# Minibinder design against VAPA

Vesicle-associated membrane protein-associated protein A (VAPA) is an endoplasmic reticulum protein that helps tether other membranes. The site addressed here is a lysine-rich surface of strands and loops, beside a short helix that carries arginines.

Target sequence: MSKLEQILILEPPTDLRFRGPFTDVVTANLKLKNPSERKVCFKVKTTAPRRYCVRPNSGIIDPGATLTISVMLQPFDYDPNEKSKHKFMVQTIFAPAAATDTEAMWKDAKPDDLMDSKLRCVFELPSENDKVVSTARRASAVHSTLL

Starting binder, 74 residues: GYSELELEAIEYYRKEFANFSFKDLDKVVKEAIEAEKRAIEAPDDGFIDVAQFQGMMHAFRERVAELRKKEAQQ

In silico complex, binder last:
């Protein structure tokens, strides 16, 4: 079944990027903009729920409003040779203007009303140039071989 | 034997609840795995509702805290 085109504008639109090191929580922000004149309900889904804390994980976005979701990747033993298979989905529906009970709206939602957006998770390490340049330019004369 | 996904879940929940007696911990870990399996079987191709999962984890953490109190009283 073909899904409806997503009404929300996502930033970033397709890739959630997490910049290491991964020895502590790393946060990626996902902005949801509702350019329509209607309220939009959203919920967040993922293929790796044990690895992430998501705030907010669901809600309502008023017409013209922007909401920022914090996607917090929990610390893990990063293997740079292994590509991430983690994915996120923002699933949305239009809400009636008078509606306040989001659980009932999701329960009654028809598949044709759903607007799905999928994002892949990408893990990155800090640039070697950024780390090396900062350290090398402040080194003493004894360490001039480092620059 | 356990599947690769079940082994990963076992390792995750054992770390999450590490300060617990082995017998009670095994029961809670099995219940968490079964709840996760039900959530994974949702029609969204392996996508799990984050709100549902985080609510489930909150309930499991409360249950573990009560079992720790029982253990400390023994």
């Amino acid at each position: 079944m073909s899904k409806l085109e997503q009404i929300l504008i996502l930033e970033p639109p397709t890739d959630l990027r997490f910049r290491g090191p991964f020895t502590d929580v790393v946060t990626a922000n996902l902005k949801l903009k509702n350019p329509s004149e209607r309220k939009v309900c959203f919920k967040v889904k993922t293929t790796a729920p044990r690895r992430y804390c998501v705030r907010p994980n669901s809600g309502i976005i008023d017409p013209g409003a922007t909401l920022t979701i914090s996607v917090m990747l929990q610390p893990f033993d990063y293997d740079p040779n292994e590509k991430s298979k983690h994915k996120f989905m923002v699933q949305t529906i239009f809400a009636p203007a008078a509606a306040t009970d989001t659980e009932a709206m999701w329960k009654d939602a028809k598949p044709d009303d759903l607007m799905d957006s999928k994002l892949r998770c990408v893990f990155e390490l800090p640039s070697e140039n950024d780390k090396v340049v900062s350290t090398a330019r402040r080194a003493s004369a004894v360490h001039s071989t480092l620059l | 034997g356990y599947s690769e996904l079940e082994l990963e879940a076992i390792e995750y929940y054992r770390k999450e609840f590490a300060n617990f007696s082995f017998k009670d911990l095994d029961k809670v870990v099995k219940e968490a795995i079964e709840a996760e399996k039900r959530a994974i079987e949702a029609p969204d191709d392996g996508f799990i509702d984050v709100a549902q999962f985080q609510g489930m984890m909150h309930a499991f953490r409360e249950r573990v805290a009560e079992l720790r109190k029982k253990e400390a009283q023994q």

The binder's second and third helices are joined by a loop that lies along the target's strand at Lys43 to Thr46. Binder Ile48 and Val50 form backbone hydrogen bonds with target Thr46 and Val44, while binder Phe47 rests among target Lys45, Thr46, Thr47, Lys87, Phe88, Met89 and Lys118. Binder Tyr12, Tyr13, Glu36 and Phe53 gather around target Arg50.

All structures and binding changes here come from computational prediction, not measurement. Each candidate carries substitutions in the binder and is compared with the baseline, the best design up to that point.

## The Arg50 patch and the connecting loop

With F53H, in the third helix, predicted binding is about unchanged. Phenylalanine lies against target Pro49 and Arg50, whereas the smaller, more polar histidine keeps only Pro49. The lost contact appears to cost little here, and the starting design remains the baseline.

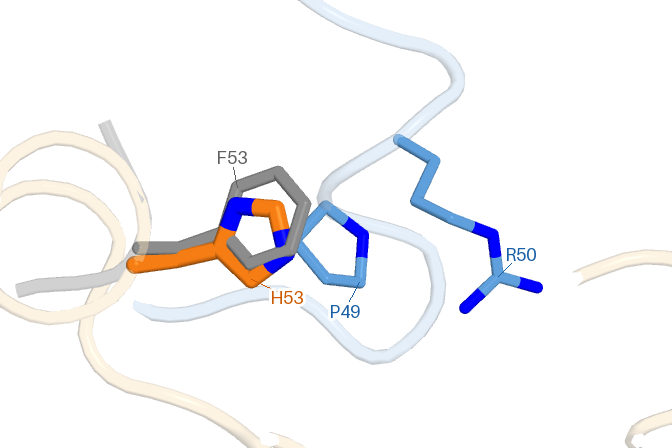
F53H beside target Pro49 and Arg50, with the old side chain in gray, the new one in orange and the target's residues in blue. The close-ups each come from a single predicted structure, whose polar contacts are dashed; the text goes by what most predictions agree on, which may be fewer bonds.

The candidate combining A9E in the first helix with G46N in the loop is predicted to bind more weakly. Where alanine only grazed target Arg50, Glu9 forms a salt bridge, but binder Glu36 loses its own bridge to that arginine and Tyr13 loses its contact. Asn46, like the glycine, just brushes target Thr46 and Thr47. New bridges from binder Glu8 to target Arg51 and binder Asp45 to target Lys87 do not rescue the pair, and neither substitution can be singled out.

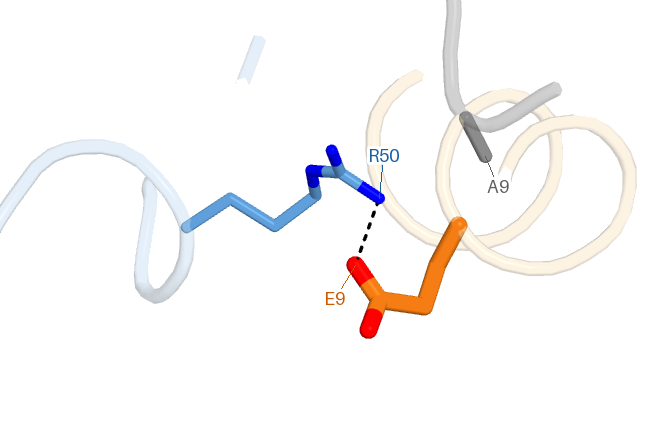
A9E shown with target Arg50.

P43D, in the loop, is predicted to bind more tightly. Proline makes no steady contact, and aspartate only skims target Met89. Nearby, however, binder Asp45 gains a salt bridge to target Lys118, while Tyr13 loosens from target Arg50. A more flexible, more acidic loop may suit this lysine-rich surface. P43D enters the baseline.

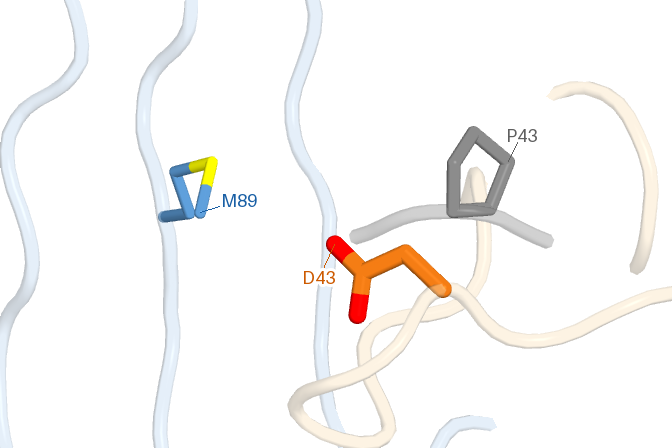
P43D shown with target Met89.

F53P is predicted to bind far more weakly. The ring that covered target Pro49 and Arg50 is gone, and the binder can no longer be placed reliably. Proline lacks the backbone hydrogen a helix needs, so it probably distorts the third helix as well as removing a contact.

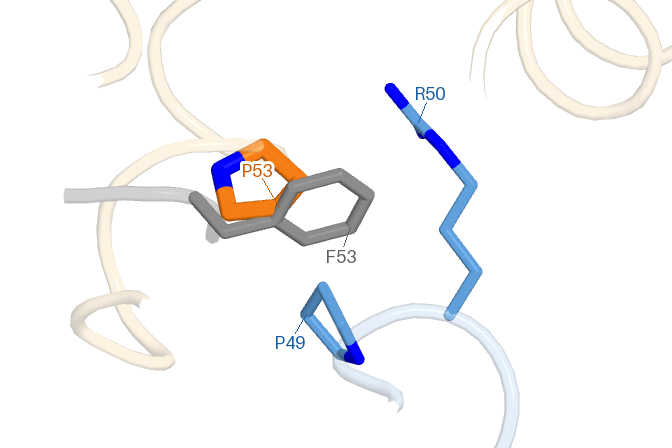
F53P shown with target Pro49 and Arg50.

Y12E, in the first helix, gives a candidate expected to bind more weakly. Tyrosine sits against target Arg50, but glutamate hardly reaches it and forms no salt bridge. Binder Gln54 also loses its hydrogen bond to the backbone of target Val54. An opposite charge seems a poor exchange for an aromatic surface unless it is positioned to pair.

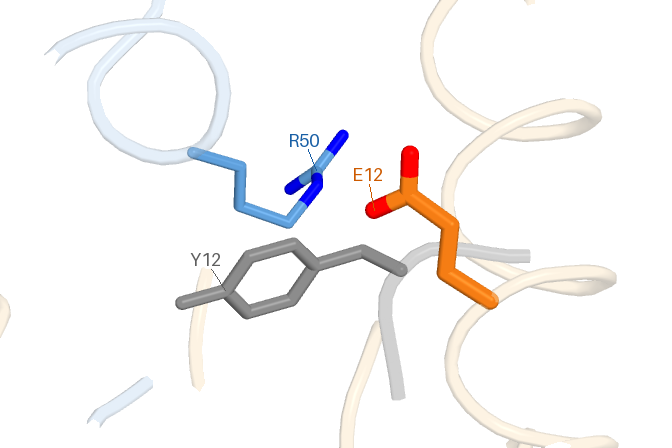
Y12E shown with target Arg50.

Together, G1S at the N-terminus and A39T in the second helix are predicted to bind more tightly. Neither position touches the target steadily before or after, so the contacts do not explain the gain or show which substitution matters. Both join P43D in the baseline.

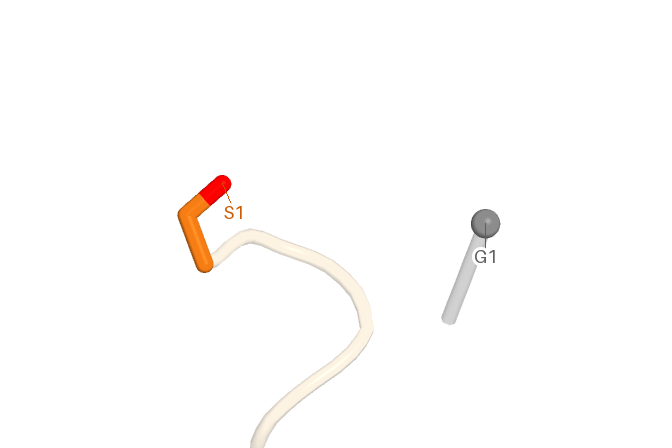
G1S, with the old binder laid onto the new pose and no target residue close enough to be drawn.

The pair Y12M and F53M is predicted to bind more weakly. Met53 preserves the contacts with target Pro49 and Arg50, but Met12 has only a glancing contact with Arg50. Aromatic rings offer arginine a flat face that flexible methionine lacks, which may explain the loss, although the two effects cannot be separated.

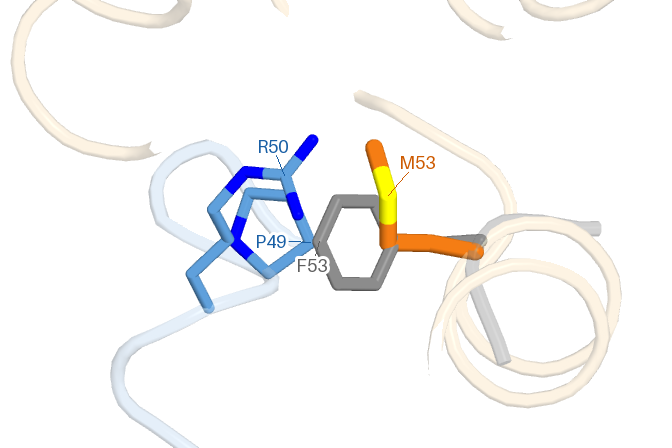
F53M shown with target Pro49 and Arg50.

## The strand edge and its flanking helices

With F47I and I48L in the loop, the binder is predicted to bind far more weakly. Leu48 retains the backbone hydrogen bond to target Thr46 and the contact with Pro49. Ile47 still meets target Lys45, Thr46 and Thr47 but no longer reaches Lys87, Phe88, Met89 or Lys118. That lost reach is the likelier cause, though it is not tested alone. A new hydrogen bond from binder Gln54 to target Asn57 does not compensate.

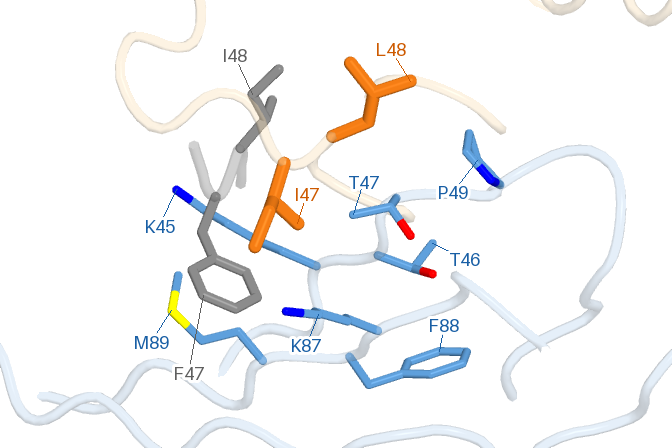
F47I and I48L shown with target Lys45, Thr46, Thr47, Pro49, Lys87, Phe88 and Met89.

E36D in the second helix, paired with A51L in the third, is predicted to bind much more weakly. Aspartate, one carbon shorter than glutamate, loses the salt bridge to target Arg50. Leu51 touches target Asn57 as alanine did, but binder Val50 next door loses target Thr46. Binder Glu8 and Glu11 take up contact with Arg50 as Tyr12 leaves it. Either the shortened acid or the added bulk could be unsettling the fit.

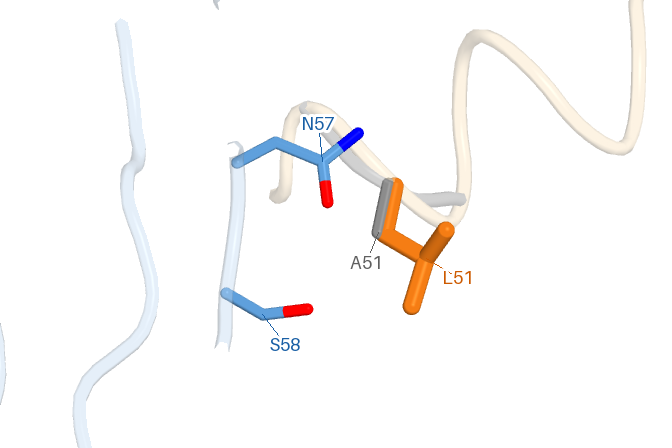
A51L shown with target Asn57 and Ser58.

The loop substitutions F47E and D49F are together predicted to bind far more weakly, and no dependable placement emerges. One puts a charge where the ring nestled against target Met89 and the surrounding lysines. The other removes the salt bridge to target Lys43. The loop keeps an acid and an aromatic residue, so their positions appear to matter more than overall composition.

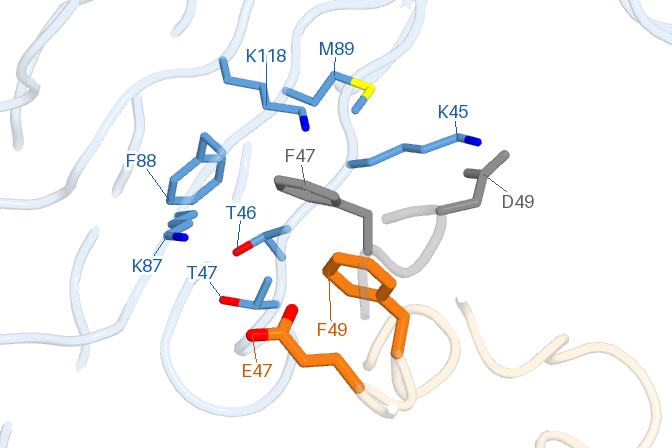
F47E and D49F laid onto the earlier design's pose, with target Lys45, Thr46, Thr47, Lys87, Phe88, Met89 and Lys118.

Combining E8K in the first helix with F53H gives a candidate expected to bind much more weakly. In this baseline, binder Glu8 forms a salt bridge with target Arg51. Lysine makes no steady contact and is plausibly repelled by the target's arginines. His53 keeps both target Pro49 and Arg50, so the visible loss is at position 8.

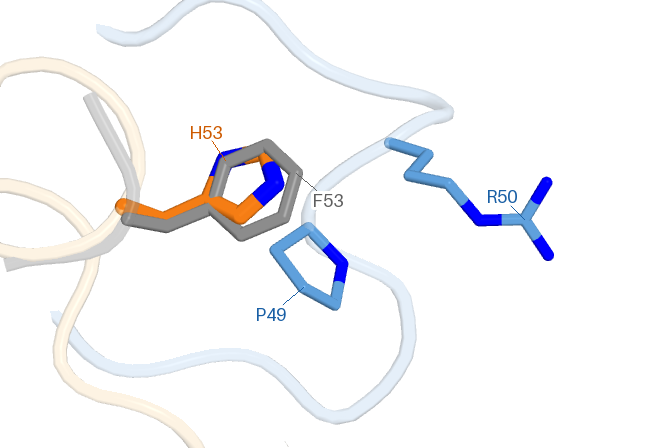
F53H shown with target Pro49 and Arg50.

Y12K with Q54M is also predicted to bind far more weakly. Binder Tyr12 leans on target Arg50, and binder Gln54, in the third helix, lightly touches target Cys53, Val54 and Asn57. Neither replacement holds a steady contact. Lysine brings a like charge toward Arg50, and methionine lacks glutamine's hydrogen-bonding amide, so both may contribute.

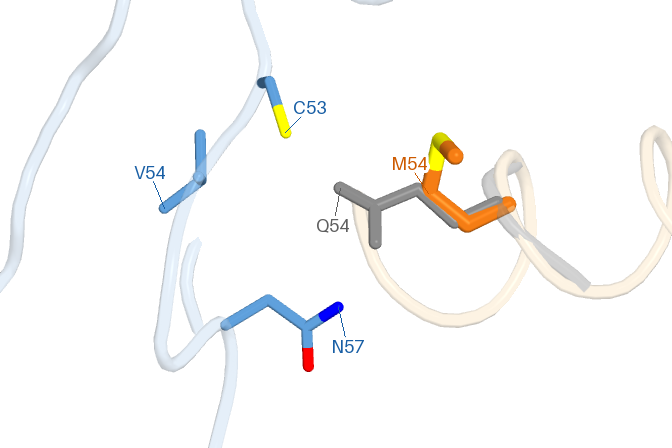
Q54M shown with target Cys53, Val54 and Asn57.

## Around Pro49 and Arg50

F53H alone, now on the baseline carrying G1S, A39T and P43D, is predicted to bind more weakly. Histidine touches target Pro49 and Arg50 just as phenylalanine does, so the contacts do not explain the drop. The same substitution was neutral in the starting design, which suggests that its effect depends on context. Its loss is smaller than that of the E8K pair, implying an added cost from Lys8.

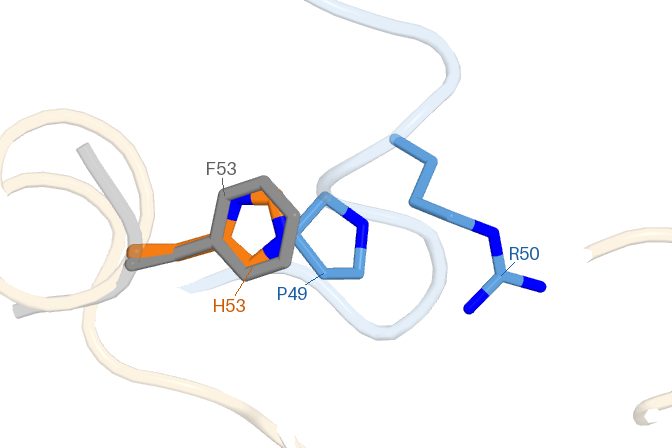
F53H shown with target Pro49 and Arg50.

The candidate with Y13S in the first helix and F53M is predicted to bind much more weakly. Tyr13 has only a faint contact with target Arg50, and serine has no steady one. Met53 keeps target Pro49 but loses Arg50, and the salt bridge from binder Glu36 disappears, although binder Glu8 moves against the arginine. Removing both rings may leave this patch poorly supported.

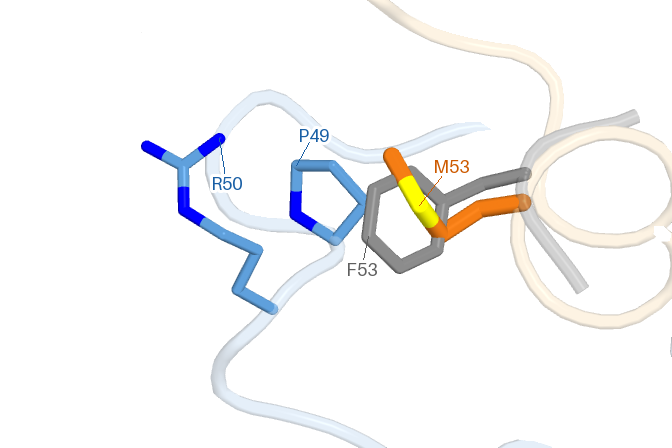
F53M shown with target Pro49 and Arg50.

I33E in the second helix, together with F53H, is predicted to bind far more tightly. Isoleucine has no steady target contact, whereas Glu33 lies along target Arg50 and forms a salt bridge with it. His53 touches only target Pro49. The pose shifts: binder Tyr12 leaves Arg50, Glu36 gives up its salt bridge, and binder Ser3 gains hydrogen bonds to target Asn57 and Ser58. Since F53H alone is unfavorable on the same baseline, I33E probably drives the gain, either itself or in concert with histidine. Both are carried into the baseline.

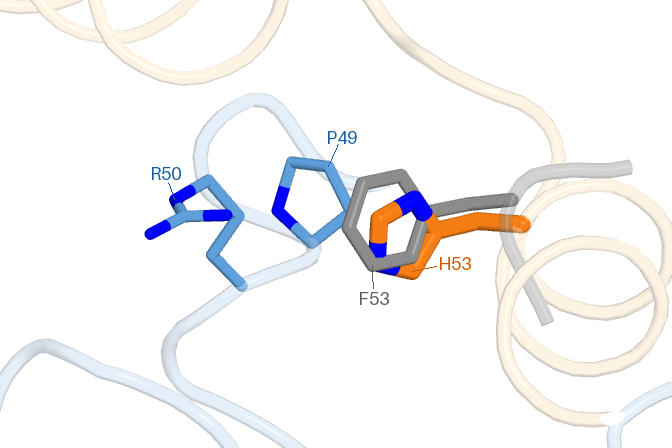
F53H shown with target Pro49 and Arg50.

I48N in the loop with Q54T is predicted to bind more weakly. Asn48 keeps the backbone hydrogen bond to target Thr46 and the contact with Pro49. The shorter Thr54 gives up glutamine's contact with target Cys53 and its hydrogen bond to the Val54 backbone, and merely brushes Asn57. Binder Ser3 and Ile40 also lose contacts, despite new hydrogen bonds from binder Glu4 and Glu41 to target Thr102 and Lys85. Reduced reach at position 54 is a plausible cause, but is not isolated.

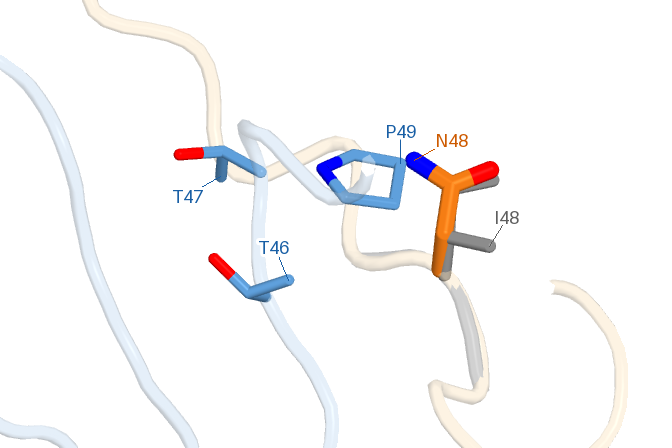
I48N shown with target Thr46, Thr47 and Pro49.

V29T, in the second helix, leaves predicted binding essentially the same. Valine and threonine are similar in shape, and each only grazes target Arg50, so the added hydroxyl seems to matter little. The baseline keeps valine.

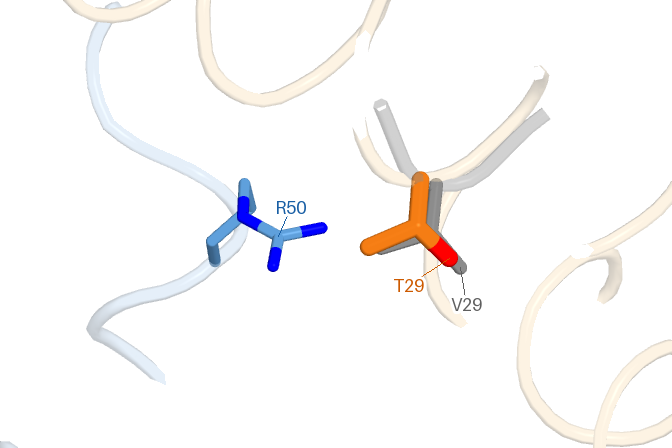
V29T shown with target Arg50.

## The whole interface

The best design carries G1S, I33E, A39T, P43D and F53H. It is predicted to bind far more tightly than the starting design, with a confidently modelled interface.

Final sequence: SYSELELEAIEYYRKEFANFSFKDLDKVVKEAEEAEKRTIEADDDGFIDVAQHQGMMHAFRERVAELRKKEAQQ

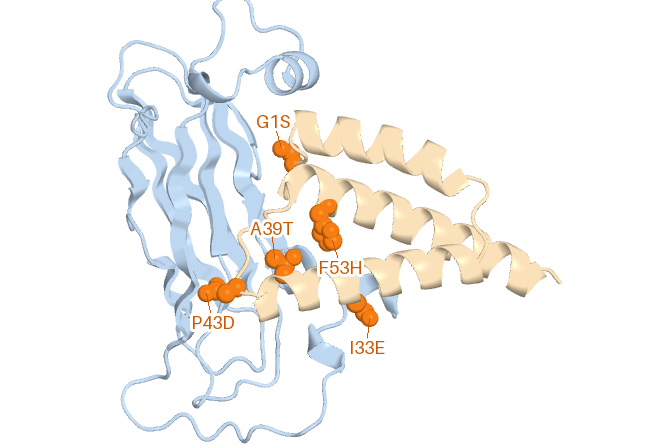
The final complex, with the target in pale blue, the binder in pale orange and the side chains that differ from the start as orange spheres.

The predictions favor a binder loop that pairs with the target's strand, through the backbones of Ile48 and Val50, and an aromatic side chain at position 47 that reaches target Phe88 and Met89. Acids around this anchor complement the target's lysines: Asp43 pairs with Lys87, Asp45 with Lys87 and Lys118, and Asp49 with Lys43. In the third helix, the predictions favor keeping a small Ala51 against target Asn57 and a long, polar Gln54 that reaches the backbone of target Val54, though these were changed only in pairs.

At target Arg50, the favored arrangement is a salt bridge from binder Glu33, with Glu36 alongside and His53 against target Pro49. Placement matters, since candidates with glutamate at 9 or 12 fare worse. Tyr12 appears useful in the earlier pose but leaves Arg50 in the final one, where the binder's N-terminal end also contributes: Ser3 and Glu6 hydrogen-bond to target Asn57, Glu4 hydrogen-bonds to target Thr102, and Leu5 rests against target Trp106.

The predictions disfavor proline at position 53 and candidates that shrink or charge position 47, shorten Glu36, or put lysine at 8 or 12 while those positions face the target's arginines.